# Tuning a minibinder against PTS fructose transporter subunit IIA

Target, from Paenibacillus: MLITELLDKNYIELNLKGSTKQAVISELGDLLMNGGALTDQAKYENAVLAREEEASTGIGFGIAIPHGKSEGVAKPAIALGIKREGLDWESIDDEDATIIFMLAIPQHQAGNEHLKVLQQLSRKLVDDDFRAALAAAADKDEIYSLLSQIAV

Starting binder: MEMTELERKLERMMEKMEEQMEAMERRMRRRGGGGDDDDFFALRIMMIFYDLLKQMYEKQIEKNQ

Co-folded model of the target and the binder:
């Protein structure tokens, strides 16, 4: 399974407008709902926010990975948002988040293919140049091209 | 051998993430020990990114050898 099978070009926002964690999650939720990945956006976003309240998903190096498993999700999907100005995500390294990957998984999703995709993504995120390229991308085609490298 | 600033940062980040994962495990145990699919999902995601930090740390240590 390739990350591009989960992360449609329509799930990419290069210029997140939200100034809070909740606003950004809603922005990305709009993309997923409009793209057909969600059947109940409010239910999904409540699951994401509940997860965030347990422990922040700001994993450092400018990356946050909000996620939720919910009955409001129709199919596995990943949204990507870029907040160039940075946003306080309560990250474990005390730095702002600029690259936000939001995962949506159906409540009764079988198998581990989506986790294998996430593992492949994490290995690329080790690379400083890859993170910088994502944050500096000029359009969605550039993002998609960068993500297509992960499946190799 | 002296630890670099990046090595110290990675250690602090791994320690914080370990604390988060331990707290998740404790909550799962308090819920009856059977494990909820939601609790496992969140924990497995954090384990993937903990492994990321660990790989970065190990790579940095090798460079300083």
């Amino acid at each position: 399974m390739l990350i591009t099978e989960l992360l449609d070009k329509n799930y990419i926002e290069l210029n997140l407008k939200g100034s809070t964690k909740q606003a950004v999650i809603s922005e990305l939720g709009d993309l997923l709902m409009n793209g057909g990945a969600l059947t109940d956006q409010a239910k999904y976003e409540n699951a994401v926010l509940a997860r965030e309240e347990e422990a922040s998903t700001g994993i450092g190096f400018g990356i946050a990975i909000p996620h939720g498993k919910s009955e409001g999700v129709a199919k596995p999907a990943i949204a990507l948002g870029i907040k160039r100005e940075g946003l306080d995500w309560e990250s474990i390294d005390d730095e702002d988040a600029t690259i936000i990957f939001m995962l949506a998984i159906p409540q009764h999703q079988a198998g581990n293919e989506h986790l294998k995709v996430l593992q492949q993504l994490s290995r690329k995120l080790v690379d400083d140049d890859f993170r910088a390229a994502l944050a500096a991308a000029a359009d969605k085609d550039e993002i998609y091209s960068l993500l297509s490298q992960i499946a190799v | 051998m002296e630890m670099t600033e990046l090595e110290r940062k990675l250690e602090r980040m791994m320690e914080k993430m370990e604390e988060q994962m331990e707290a998740m495990e404790r909550r799962m145990r308090r819920r009856g020990g059977g494990g909820d699919d939601d609790d496992f999902f969140a924990l497995r995601i954090m384990m993937i990114f903990y492994d990321l930090l660990k790989q970065m740390y190990e790579k940095q240590i090798e460079k300083n050898q």

All structures and binding outcomes here are computational predictions, not assay results.

## The contacts with target Phe61

Leu10→Asp with Leu53→Asp rendered the binder far less sticky in the prediction than the starting design, which remained the reference. Both leucines, one on each helix, had packed against target Phe61, and the mutant had no reliable pose. Burying carboxylates against an aromatic ring was probably costly.

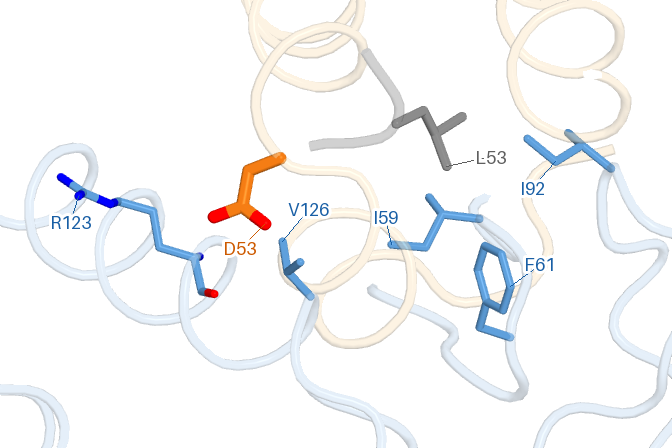
Leu53→Asp overlaid on the earlier pose near target Phe61, with the old side chain gray, the new one orange and target residues blue. Dashes in these pictures mark polar contacts in a single prediction; the text counts only contacts that most of the models share.

## Around target Ile92, Lys69 and Ile59

I'd call Lys16→Arg with Phe41→Leu neutral for predicted binding, and the reference stood. Arg16 kept the lysine's packing and hydrogen bond to the backbone of target Ile92, adding a salt bridge to target Asp94. The smaller Leu41 retained target Lys69 and Ile105 but lost His67 and Gly68. The effects may have cancelled, or both may have been small.

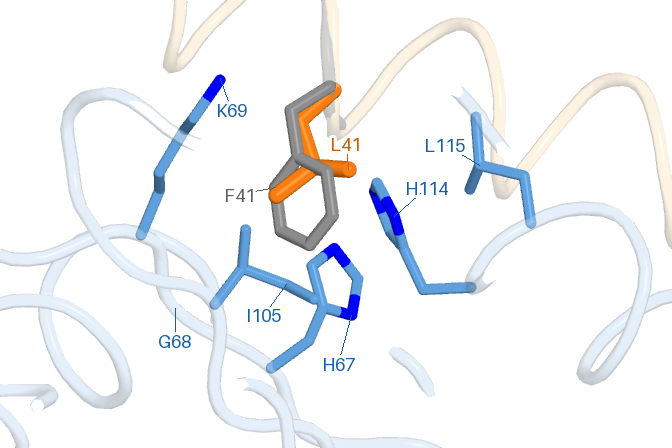
Phe41→Leu beside target His67, Gly68, Lys69 and Ile105.

With Phe49→Ala installed, the binder was predicted to be superior and became the reference. This helix 2 phenylalanine had contacted target Ile59, Ile65, Leu118 and Ser122. Alanine reached only Ile59, while binder Ile45 picked up target Leu115. My inference is that the ring was too bulky for the helix to sit comfortably, despite its extra contacts.

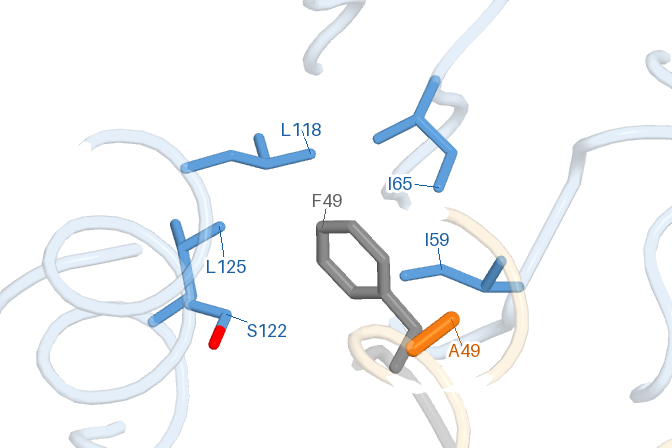
Phe49→Ala among target Ile59, Ile65, Leu118 and Ser122.

## The binder's loop and exposed surface

Asp37→Ser with Asp38→Ala strengthened computed binding, and both were carried forward in the new reference. Loop position 37 only grazed target Lys69 before and after. Position 38, at the start of helix 2, gave up a hydrogen bond to target Gln107.

Elsewhere, binder Arg31 gained a salt bridge to target Glu54 and binder Asp36 a backbone hydrogen bond to target Lys69, while Phe41 lost target Gly68 and Ile45 lost target Leu115. Thinning a run of aspartates may have let the loop settle, but neither substitution can be credited alone.

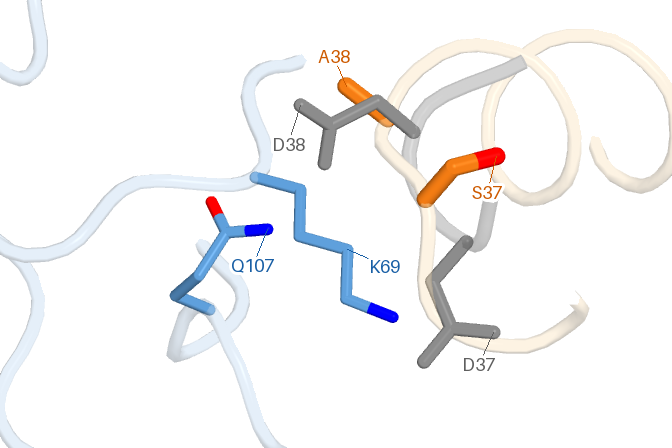
Asp37→Ser and Asp38→Ala near target Lys69 and Gln107.

The Glu18→Arg mutant looked neither better nor worse than the reference in the model and was not kept. Neither side chain made a lasting target contact from this spot on helix 1, which probably explains why reversing the charge mattered so little.

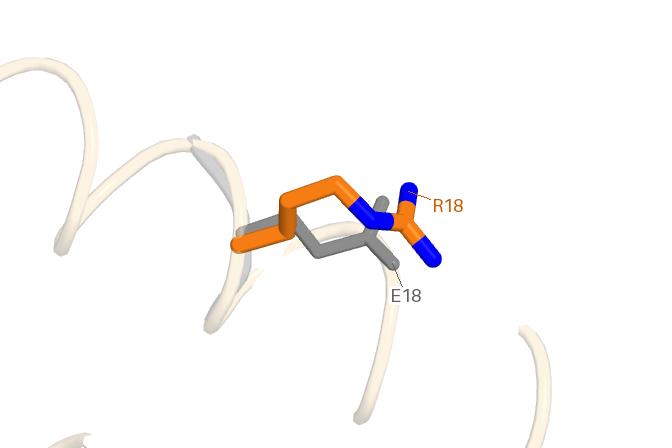
Glu18→Arg, with no target residue close enough to draw.

## The hydrophobic face

Next came Leu53→Trp, which diminished predicted binding and was dropped. Leucine had packed on target Phe61 alone. Tryptophan also reached target Ile59 and Gly60 and hydrogen-bonded to the Ile59 backbone. Several other binder residues gained contacts, though Gln55 lost target Val126. The contacts don't explain the decline, but the large indole may have strained the fit.

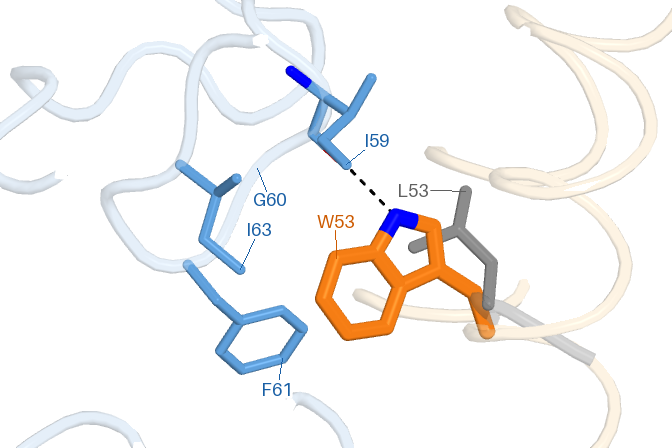
Leu53→Trp against target Ile59, Gly60 and Phe61.

Met17→Ala with Arg44→Trp left the binder far less sticky in the model, so neither was kept. Met17 had packed on target Ile59 and Ile92, whereas alanine scarcely reached Ile92. Trp44 kept the arginine's contact with target Leu115 and added Asn112, but the loop's hydrogen bond to target Lys69 disappeared. A cavity at 17 or crowding at 44 could have been responsible.

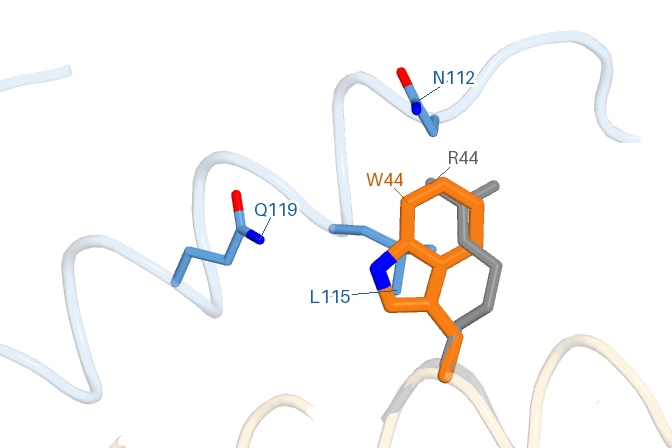
Arg44→Trp near target Asn112, Leu115 and Gln119.

I'd call Met24→Asp with Ile45→Gln a heavy loser for predicted binding, and the reference stayed. The mutant had no dependable pose. Met24 had only brushed target Arg51, but Ile45 had nestled against target Ile65, His67 and Leu118. I suspect the polar amide in that largely greasy site, though an aspartate within helix 1 could also have destabilized the binder.

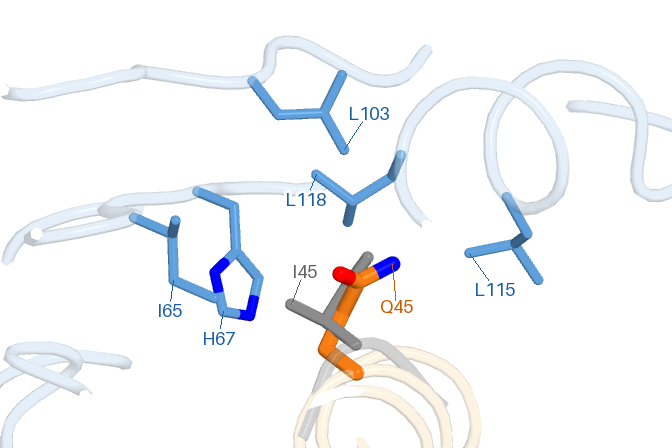
Ile45→Gln facing target Ile65, His67 and Leu118.

## The binder's N-terminus and the target His67 region

With Glu5→Pro and Phe41→Met installed, the binder was predicted to be equivalent, and neither was retained. Position 5 had no steady target contact either way, and proline is often tolerated near a helix's start. Met41 held target Lys69 and Ile105 but lost His67 and Leu115, while binder Ala38 moved against target Lys69. As with leucine earlier, position 41 seemed to manage without a ring.

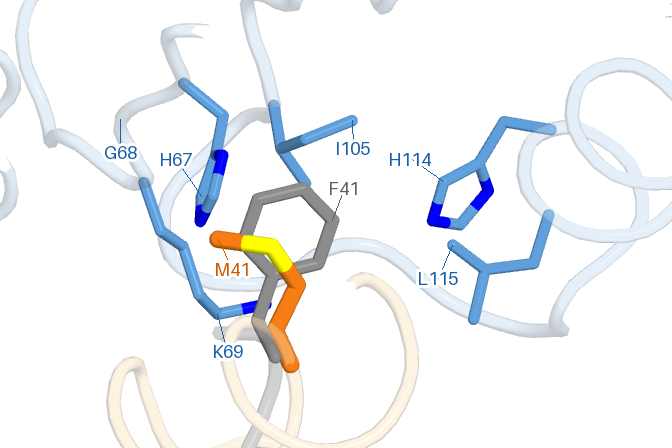
Phe41→Met beside target His67, Lys69, Ile105 and Leu115.

Ala42→Ser preserved computed binding and left the reference unchanged. Alanine had barely reached target Arg51 and His67. Serine hydrogen-bonded to both and packed on His67, but binder Ile45 lost target Leu118. The new bonds may only have repaid that loss and the cost of stripping water from polar groups.

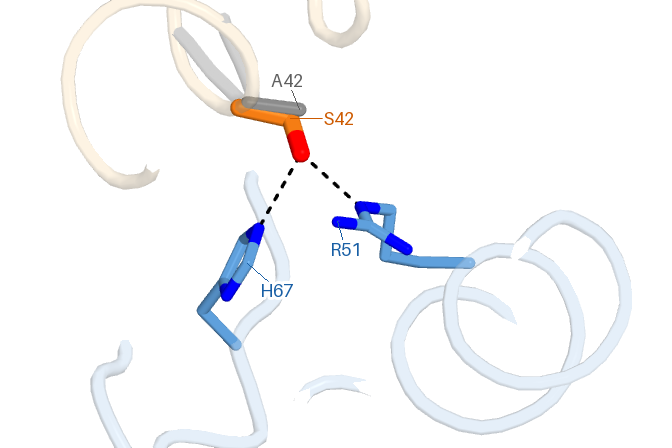
Ala42→Ser next to target Arg51 and His67.

## Along helix 2

The Ala38→Val, Leu52→Val mutant looked like a worse binder than the reference in the prediction and was discarded. Val38 only skimmed target Lys69 and Gln107. Position 52 kept target Val126 but traded Leu125 for Ser122 and Arg123. Binder Ile45, Leu53 and Gln55 also lost target Ile65, Phe61 and Val126, respectively. Valine is shorter than leucine and a poor helix former, so either substitution might have unsettled the packing.

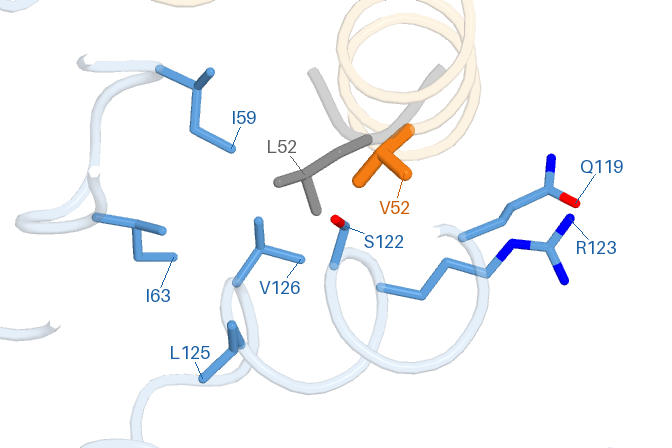
Leu52→Val near target Ser122, Arg123, Leu125 and Val126.

Met13→Tyr with Ile45→Tyr sharply diminished predicted binding, and both were dropped. No convincing pose emerged. Met13 had lain against target Phe61, Ile92 and Asp93, and Ile45 against target Ile65, His67 and Leu118. A rigid ring with a hydroxyl may have been too large or polar for either site.

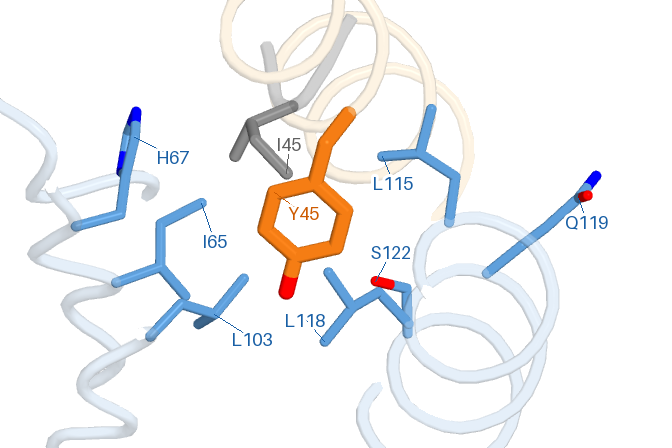
Ile45→Tyr among target Ile65, His67 and Leu118.

Arg44→Gln with Ala49→Gly made the binder no more or less sticky in the model, so the reference held. Gln44 still packed on target Leu115, suggesting the positive charge was dispensable. Gly49 nearly lost target Ile59, while new contacts elsewhere included a hydrogen bond from binder Asp51 to target Gln119. The result fit the idea that position 49 prefers little bulk.

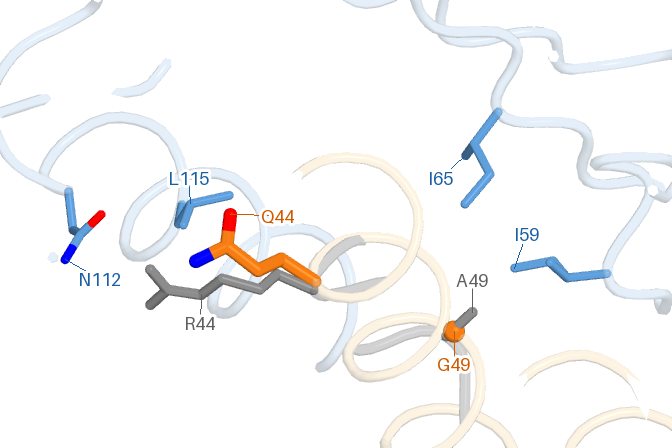
Arg44→Gln and Ala49→Gly near target Leu115 and Ile59.

## The loop beside target Lys69

I'd call Asp36→Gln with Ala38→Arg a loser for predicted binding, and it was set aside. Arg38 packed on target Lys69 and hydrogen-bonded to Gln107, going beyond alanine's glancing contact. Gln36, however, lost the aspartate's backbone hydrogen bond to target Lys69. Removing a negative charge and adding a positive one near that lysine may have been unfavorable.

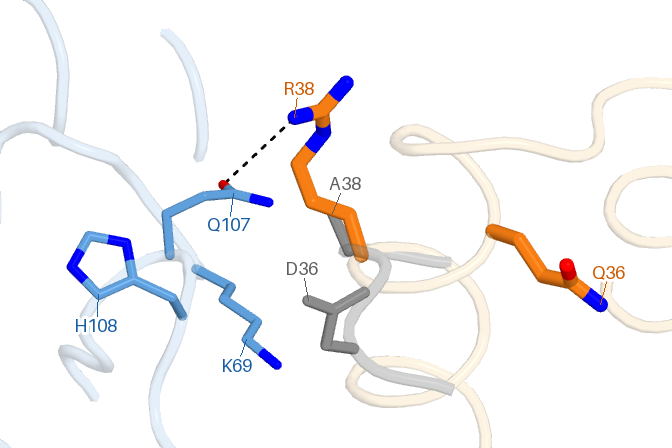
Asp36→Gln and Ala38→Arg near target Lys69 and Gln107.

## Around target Val126

With Lys59→Arg installed, the binder was expected to be equivalent, and the reference stayed. The lysine had just grazed target Val126. Arginine packed against it and formed a salt bridge with target Asp127, while binder Ile45 lost target Ile65. Salt bridges at an interface's rim often yield little, because water competes for both partners.

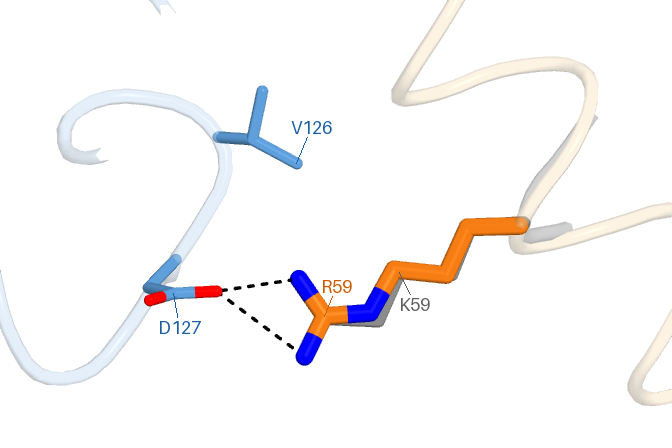
Lys59→Arg beside target Val126 and Asp127.

Leu10→Met with Leu52→Arg greatly weakened computed binding and was rejected. The mutant could not be placed with confidence. Leu10 had contacted target Phe61, and Leu52 target Leu125 and Val126. Methionine is a conservative replacement, so I suspect the arginine's charge on a hydrophobic patch near target Arg123, though it was never tested alone.

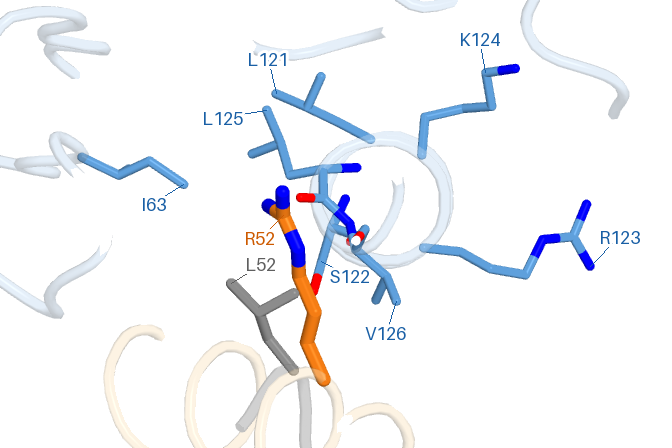
Leu52→Arg overlaid on the earlier pose near target Arg123, Leu125 and Val126.

## What the target wants

The best design carried Asp37→Ser, Asp38→Ala and Phe49→Ala. It was predicted to bind far better than the start, with a confidently modelled interface.

Final binder: MEMTELERKLERMMEKMEEQMEAMERRMRRRGGGGDSADFFALRIMMIAYDLLKQMYEKQIEKNQ

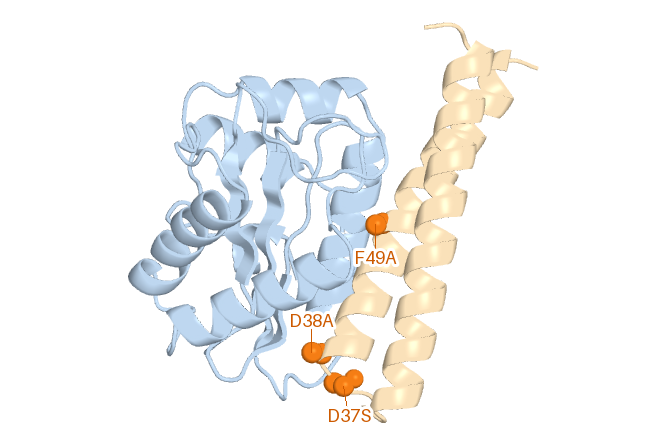
The final complex, with the target pale blue, the binder pale orange and the substituted side chains as orange spheres.

The predictions favored a hydrophobic face of medium-sized aliphatic side chains. Binder Leu6, Leu10, Met13, Leu53 and Met56 surrounded target Phe61, and Met17 covered target Ile59 and Ile92. Binder Ile45, Ile48 and Leu52 lined the surface from target Ile65 and Leu118 to Val126. Position 49 did best small, while 41 accepted phenylalanine, leucine or methionine.

At the rim, the favored design had Ser37 and Ala38, the Asp36 backbone bonded to target Lys69, Arg27 and Arg31 paired with target Glu54, and Lys9 paired with target Asp93 and Glu95. Extra polar contacts from binder positions 16, 42 and 59 brought no predicted gain.

The predictions argued against tryptophan at 53 and phenylalanine at 49. With less certainty, since these came in pairs, they also disfavored charged or polar residues at 10, 45, 52 and 53, tyrosine at 13 or 45, and shortening Met17 or Leu52.